Client: The target is a bacterial DUF1330 domain-containing protein, and the site mixes small, nonpolar helix residues with lysine, arginine and glutamate. How does an antibody fit the greasy part while satisfying the charges?

Target sequence: MTAYAILQADITDLDRYESYKPLAAASVAEYGGSYLLRGGDVVSLEGSPPRSRTVILEFESMDAAKRWYESASYSEARPIRQSASEGSLYLVEA

Starting antibody Fv: VH: QVQLVQSGAEVKKPGASVKVSCKASGYTSTNYVAHWVRQAPGQGLEWMGRIYYKNGVTKYAPRLQDRVTMTRDTSTSTVYMELSSLRSEDTAVYYCARAEIYAVFSFEYWGQGTTVTVSS VL: DVVMTQSPLSLPVTLGQPASISCKSSQSVQDSTGDIYLNWFQQRPGQSPRRLIYEGSKRDSGVPDRFSGSGSGTDFTLKISRVEAEDVGVYYCMQNKMVPLTFGQGTRLEIK

This is the structural model for those sequences.
């Protein structure tokens, strides 16, 4: 079953975040993922203001998405993202 | 520098399959993505999919997903694209292209192209 | 899919004169950090495509400085400041933000 990884973040250090992006993209490609939404404009309609950046990744399965997140490649990128932004990253099964 | 050399031209009948090879030579790392792009006569370019050379993981264009298979052979530094259930609309020049993993969609190097003709 | 639309599709130009090619995408190929996922390729008659511009405006190695790329969001332009005979060919824009990667229809540049 298709799985989605959803990142919602406010960037607190843009230069450091820019160093994260190529490492993250490489790890996604390594695990067969693809970008469905990659930092498009956000329009707030209701409730608390959303975080400024949304990324949605598609993986062939929940297991593939979990292997991606736990991979050596993404583990190299993850602390950079975490130190350069505030937000959430979670998986949703279709 | 990396050189990409593709297999020779092919003539096929509708319903057959074709397998095109793309061999890298020169100094090269294994940390790259190979892309396949085709061009029908007098038409533009269509991305078919990619394969990560190091581990063989693929992603295909949704329109071709049911008919395309990409593989690689690390012992010969070669990637392959196989297209099945051929029809006349598949007549095209098929190109391989390569990108570093950190620029996975950058298309830095291109093969010379392989003409595939599908005719009854 | 992100649809890439080029204009004009045919571009006859006098040697030494400028040329300009437009590429419009059906959705933004720029992200919220400002990164641009737009590329330009040249295909000379009988040859494989060659990358000219990446990230919207950066020239690839060995590309003459008469080629320049500009634009943002959904609207991009490739310019040739003074067309030379060797510039004859078809030019393609391509977005690499999202899968499937998609190309414009191509612009055929000819010397008139």
């Amino acid at each position: 079953m298709t799985a989605y990884a959803i990142l919602q973040a406010d960037i607190t250090d843009l230069d450091r975040y820019e160093s994260y992006k190529p490492l993250a993209a490489a790890s996604v490609a390594e695990y067969g993922g693809s970008y469905l939404l990659r930092g498009g404009d956000v329009v707030s309609l209701e409730g608390s203001p959303p975080r400024s950046r949304t990324v949605i990744l598609e993986f062939e399965s929940m297991d593939a998405a979990k292997r991606w997140y736990e991979s050596a490649s993404y583990s190299e990128a993850r602390p950079i993202r975490q130190s350069a932004s505030e937000g959430s990253l979670y998986l949703v099964e279709a | 520098q990396v050189q990409l050399v593709q297999s020779g031209a092919e003539v096929k009948k509708p319903g057959a399959s074709v397998k095109v090879s793309c061999k890298a030579s020169g100094y090269t790392s294994t940390n790259y993505v190979a892309h396949w792009v085709r061009q029908a006569p007098g038409q533009g370019l269509e991305w078919m999919g990619r394969i990560y050379y190091k581990n063989g993981v693929t992603k295909y264009a949704p329109r071709l997903q049911d008919r395309v298979t990409m593989t690689r052979d690390t012992s010969t530094s070669t990637v392959y694209m196989e297209l099945s259930s051929l029809r006349s609309e598949d007549t095209a020049v098929y190109y391989c292209a390569r990108a570093e993993i950190y620029a996975v969609f950058s298309f830095e190097y291109w093969g010379q192209g392989t003409t595939v003709t599908v005719s009854s | 899919d992100v649809v890439m639309t080029q204009s004009p599709l045919s571009l006859p130009v006098t040697l030494g004169q400028p040329a300009s090619i437009s590429c419009k995408s059906s959705q933004s190929v720029q992200d919220s950090t400002g990164d641009i996922y737009l590329n330009w390729f040249q295909q000379r008659p009988g040859q494989s495509p060659r990358r000219l511009i990446y990230e919207g405006s950066k020239r690839d190695s060995g590309v003459p400085d008469r080629f320049s790329g500009s634009g943002s969001g959904t609207d991009f332009t490739l310019k040739i400041s003074r067309v030379e005979a060797e510039d004859v060919g078809v030019y393609y824009c391509m977005q690499n933000k999202m899968v499937p990667l998609t190309f414009g229809q191509g612009t055929r540049l000819e010397i008139k």

Consultant: Every structure and binding effect here is a model's prediction, with no assay behind it. Numbering runs sequentially along each chain. Antibody residues are marked heavy or light, and the rest are the target's.

Client: What happens with heavy Y52K, heavy T58L, light D35Y and light N96H together?

Consultant: Heavy Y52 rests against E30, heavy T58 has no lasting contact, and light N96 grazes R38. Light D35 forms a salt bridge with K21, close to the like charge of E18. This design is a far poorer predicted binder than the parent sequence, meaning the best so far. It has no reliable pose. Losing the salt bridge may contribute, but the mutations cannot be separated here.

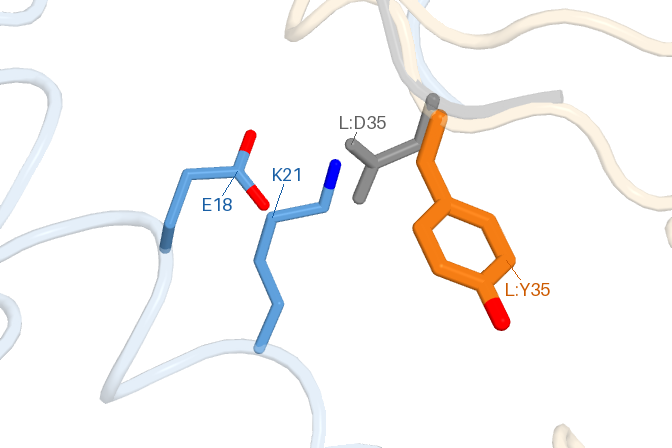
Light D35Y is overlaid on the parent's pose beside target E18 and K21, with the old side chain gray, the new one orange and target residues blue. Only one of the repeated predictions is pictured each time, with dashes for its possible hydrogen bonds; the description keeps to bonds found in a majority of the models.

Client: What about light S32R?

Consultant: This CDR-L1 serine lies against G39, hydrogen bonding to it backbone to backbone, and also bonds to R53. Predicted affinity decreases, and the complex cannot be placed with confidence. Arginine probably crowds this close approach and brings positive charge too near R53.

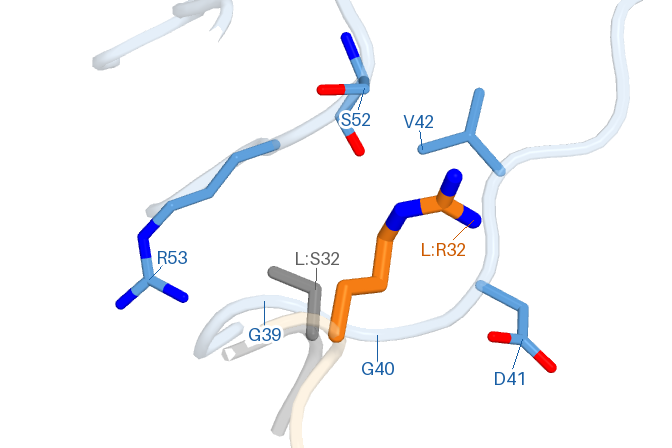
Light S32R is shown with target G39, G40 and R53.

Client: And its neighbour, light D31A?

Consultant: The aspartate forms salt bridges with K21 and R53 and touches G39. Computed binding goes down sharply, with no dependable pose. The likely cause is that alanine leaves those basic residues without an important counter-charge.

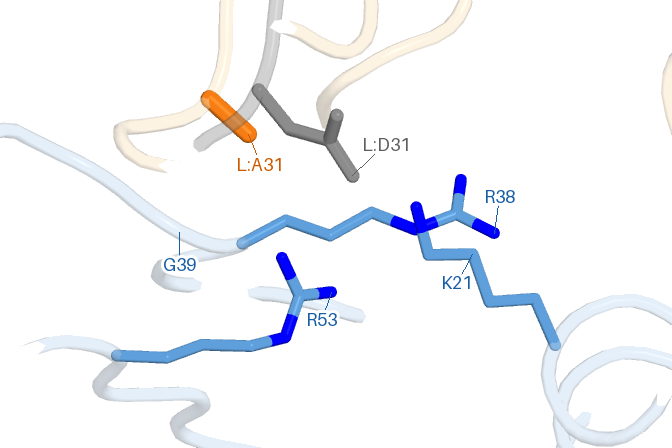
Light D31A is shown with target K21, R38, G39 and R53.

Client: How does light N96Y fare?

Consultant: This CDR-L3 asparagine only brushes R38. Predicted affinity is essentially unchanged, so the parent sequence stays. Tyrosine also just brushes R38, suggesting that the extra bulk finds little to engage.

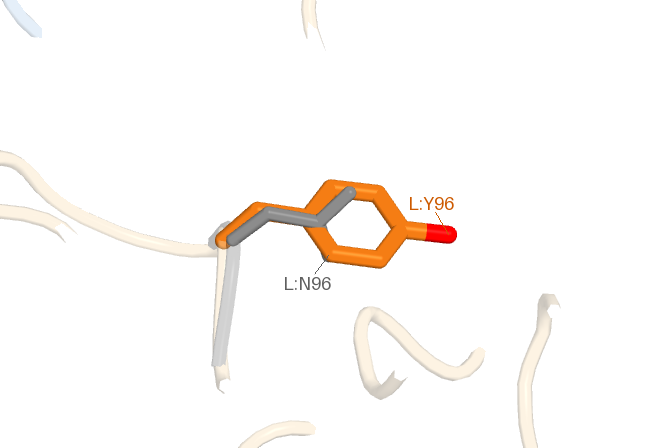
Light N96Y is shown with no target residue near enough to draw.

Client: Suppose heavy Y52V, heavy N55Q, light T33S and light K97R are combined?

Consultant: Heavy Y52 touches E30, whose backbone accepts a hydrogen bond from heavy N55. Light T33 nestles among L14, Y17, K21 and R53 and bonds to E18 and K21, while light K97 lies along R38 and bonds to it. The modelled interaction gets much weaker, and no clear pose emerges. No single mutation can be blamed, though even conservative swaps alter reach and shape: serine, for instance, lacks threonine's methyl group.

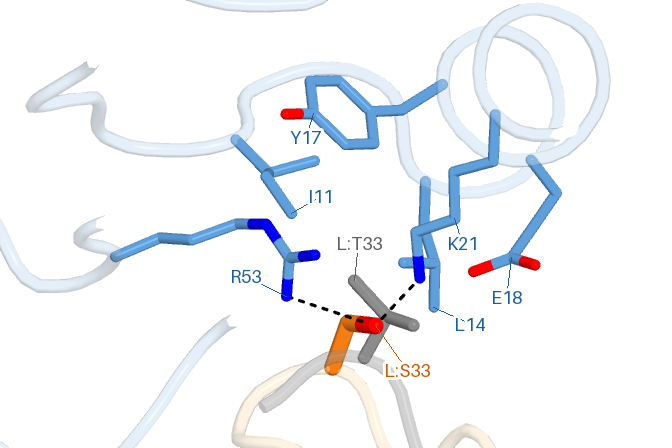
Light T33S is shown with target L14, Y17, E18, K21 and R53.

Client: What does heavy V104P do?

Consultant: This CDR-H3 valine scarcely reaches A29. The mutation is expected to enhance affinity greatly, and it enters the parent sequence. Proline sits against A25 and A29, one helical turn apart. Its compact ring plausibly suits the shallow surface that alanines offer, and it may also stiffen the loop.

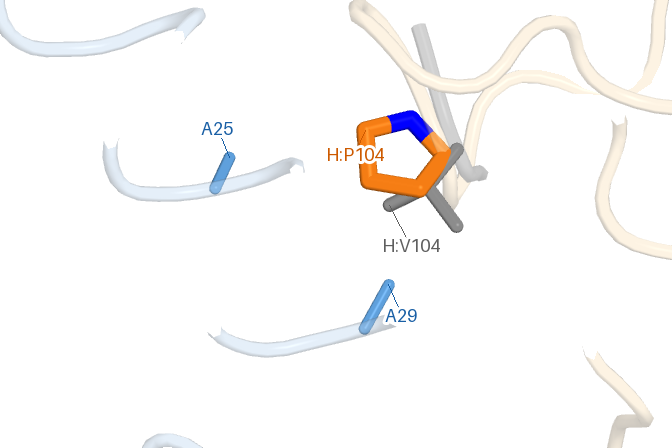
Heavy V104P is shown with target A25 and A29.

Client: On that background, what about light Y37I?

Consultant: Here the CDR-L1 tyrosine hydrogen bonds to K21 and leans on R38. Predicted affinity decreases steeply, leaving no trustworthy pose. Isoleucine has neither a hydroxyl for the lysine nor a flat ring to lay against the arginine, which may explain the loss.

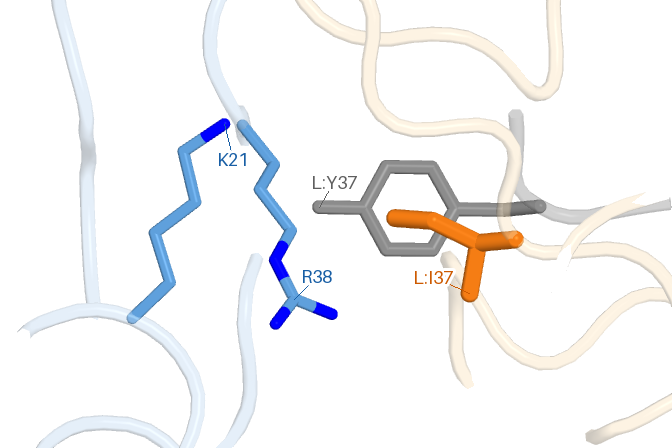
Light Y37I is shown with target K21 and R38.

Client: And heavy S29F, heavy N31D, heavy Y52F and light M98I as a set?

Consultant: Heavy S29 and heavy N31, in CDR-H1, make no steady contact. Heavy Y52 touches E30, and light M98 skims the stretch from Y35 to R38. This design is a far better predicted binder, and all four mutations join the parent sequence. The CDR-H1 positions still make no steady contact, heavy F52 meets A29 and E30, and light I98 settles against Y35 and L36. Closer nonpolar packing is a reasonable explanation, but this design alone cannot assign credit.

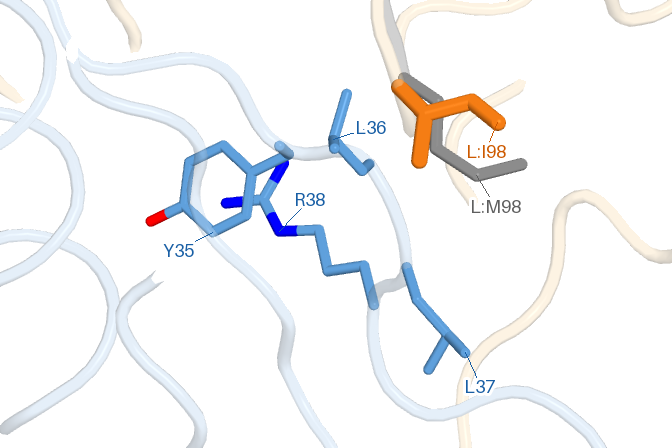
Light M98I is shown with target Y35, L36, L37 and R38.

Client: What if light I98M restores the methionine alone?

Consultant: That removes the isoleucine lying against Y35 and L36. Computed binding goes down a long way, and the pose becomes uncertain. Isoleucine therefore matters in this background, perhaps because its branched, less flexible side chain fits the strand more snugly.

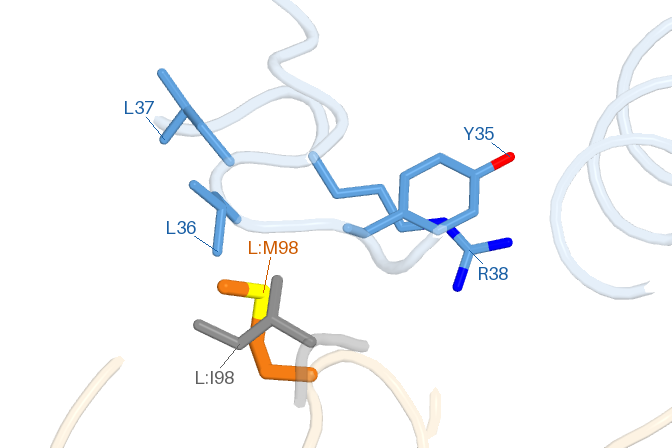
Light I98M is shown with target Y35, L36, L37 and R38.

Client: Next door, how about light K97F?

Consultant: The lysine lies along R38, bonds to it through its own backbone, and also bonds to the arginine's backbone. The mutation is expected to reduce affinity greatly. Phenylalanine keeps the packing and the bond from its own backbone, but loses the bond to the target's backbone. Contacts also vanish between heavy P104 and A25, heavy F105 and Y35, and light T33 and R53, so the ring may shift the wider interface.

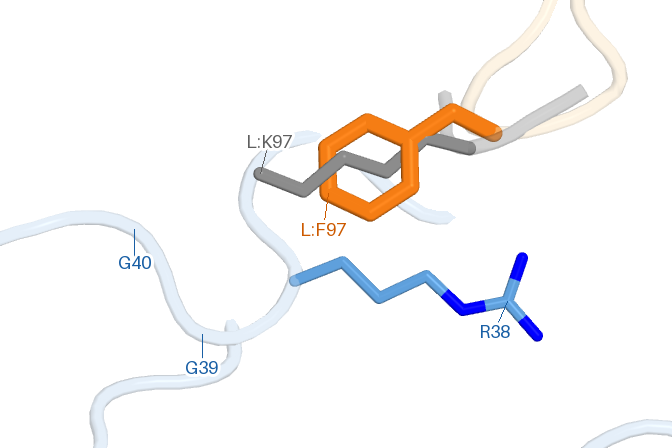
Light K97F is shown with target R38, G39 and G40.

Client: What does light D35Y do by itself?

Consultant: The aspartate still pairs with K21 while sitting near E18. The modelled interaction gets far weaker, with no settled pose. The salt bridge seems to outweigh any repulsion from E18, although tyrosine's bulk could also hurt.

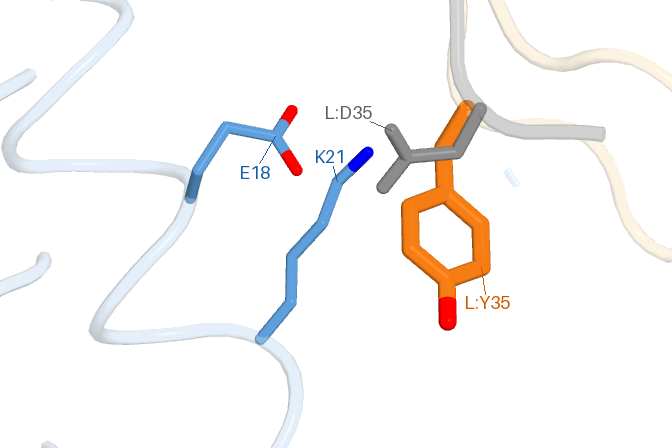
Light D35Y is shown with target E18 and K21.

Client: How about heavy F52A and heavy Y102I with light S32Y and light D35N?

Consultant: Heavy F52 covers A29 and E30, and heavy Y102 covers P22, L23 and A26. Light S32 engages G39 and R53, and light D35 pairs with K21. The result is a much poorer predicted binder without a reliable pose. It loses aromatic rings on the helix, adds bulk near G39 and removes a charge, and any of these might be responsible.

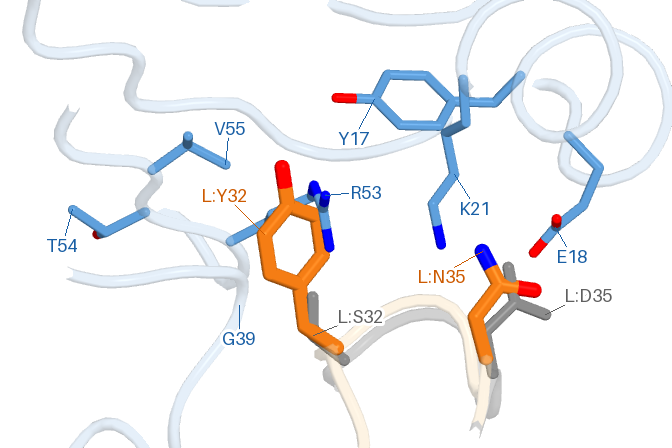
Light S32Y and light D35N are overlaid on the parent's pose near target E18, K21, G39 and R53.

Client: What happens with light V99E?

Consultant: This CDR-L3 valine touches S34 and shares a backbone hydrogen bond with Y35. Predicted affinity increases, and the mutation is carried into the parent sequence. Glutamate trades those contacts for a hydrogen bond to S34, while heavy K59 loses its own bond to that serine. A carboxylate may simply be the better partner for the hydroxyl.

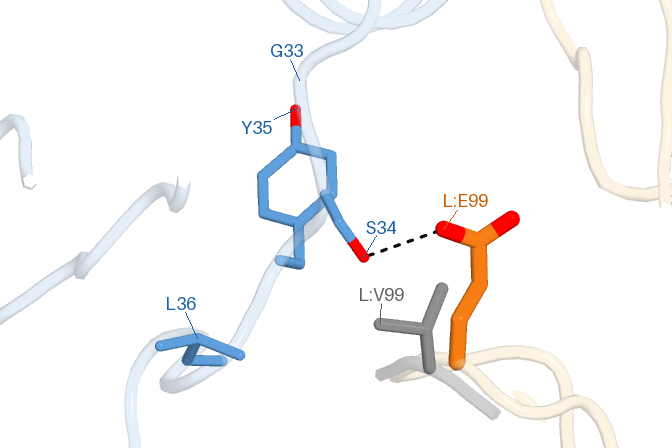
Light V99E is shown with target G33, S34, Y35 and L36.

Client: And heavy K59T?

Consultant: The CDR-H2 lysine rests on S34 and forms a salt bridge with E58. Computed binding stays about level, and the parent sequence keeps lysine. Threonine only grazes G32 and S34, so this salt bridge appears to contribute little overall.

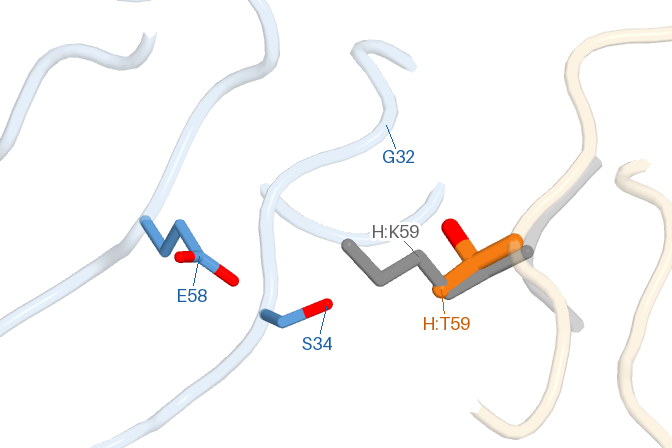
Heavy K59T is shown with target G32, S34 and E58.

Client: What about putting the hydroxyl back with heavy F52Y?

Consultant: Phenylalanine lies against A29 and E30. The modelled interaction is about as strong as before, and phenylalanine stays. Tyrosine makes the same contacts, which suggests that removing the hydroxyl accounts for little of the earlier combined gain.

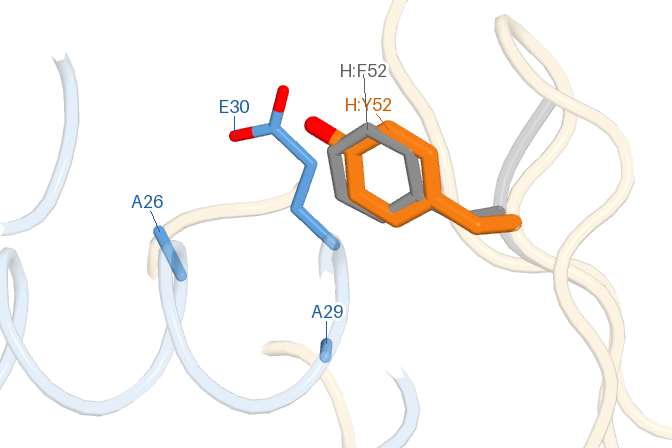
Heavy F52Y is shown with target A26, A29 and E30.

Client: How does heavy V57I compare?

Consultant: This CDR-H2 valine is in faint contact with the stretch from A29 to G32. Predicted affinity holds steady, so the mutation is not kept. Isoleucine does reach Y31, but that added contact brings no evident benefit.

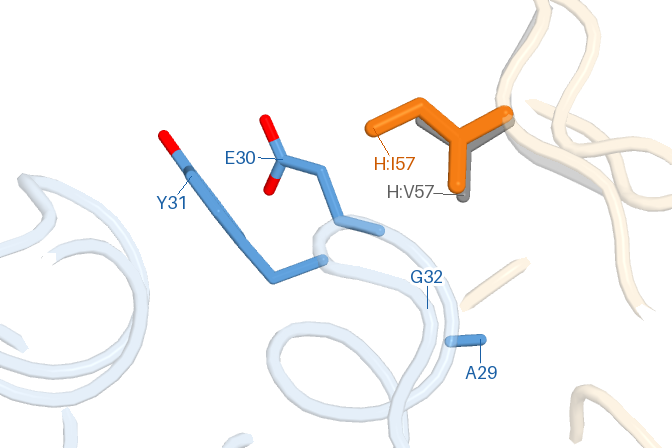
Heavy V57I is shown with target A29, E30, Y31 and G32.

Client: Which design comes out best overall?

Consultant: The one carrying heavy S29F, heavy N31D, heavy Y52F, heavy V104P, light M98I and light V99E. It is a far better predicted binder than the start, with a confidently modelled interface.

Its sequence: VH: QVQLVQSGAEVKKPGASVKVSCKASGYTFTDYVAHWVRQAPGQGLEWMGRIFYKNGVTKYAPRLQDRVTMTRDTSTSTVYMELSSLRSEDTAVYYCARAEIYAPFSFEYWGQGTTVTVSS VL: DVVMTQSPLSLPVTLGQPASISCKSSQSVQDSTGDIYLNWFQQRPGQSPRRLIYEGSKRDSGVPDRFSGSGSGTDFTLKISRVEAEDVGVYYCMQNKIEPLTFGQGTRLEIK

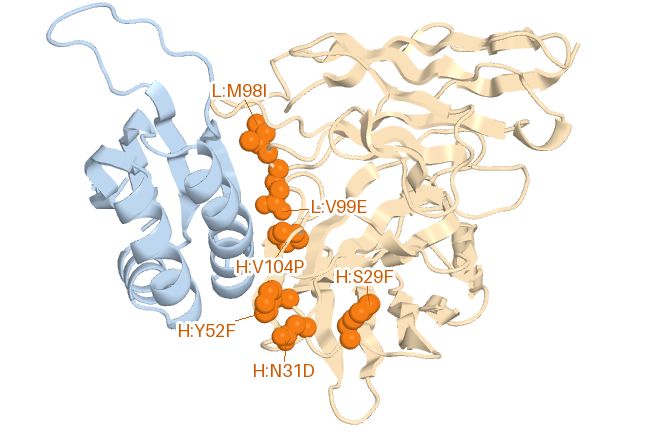
The whole complex is shown with the target pale blue, the antibody pale orange and side chains that differ from the start as orange spheres.

Client: So what does this target want from a binder?

Consultant: Around K21, R38 and R53, the predictions favor aspartates at light 31 and light 35, a small serine at light 32, tyrosine at light 37 and lysine at light 97. On the helix they favor compact proline at heavy 104 against A25 and A29. Along the strand they favor branched isoleucine at light 98 by Y35, and glutamate at light 99 to bond with S34. Light T33, heavy N55 and heavy Y102 also sit in the interface, but change only in combinations, so their individual worth is unresolved.

There is latitude at heavy 57, heavy 59 and light 96, and either phenylalanine or tyrosine serves at heavy 52. The predictions argue against removing the acids at light 31 and light 35, putting bulky residues beside G39, swapping light Y37 for isoleucine, or using phenylalanine at light 97 or methionine at light 98.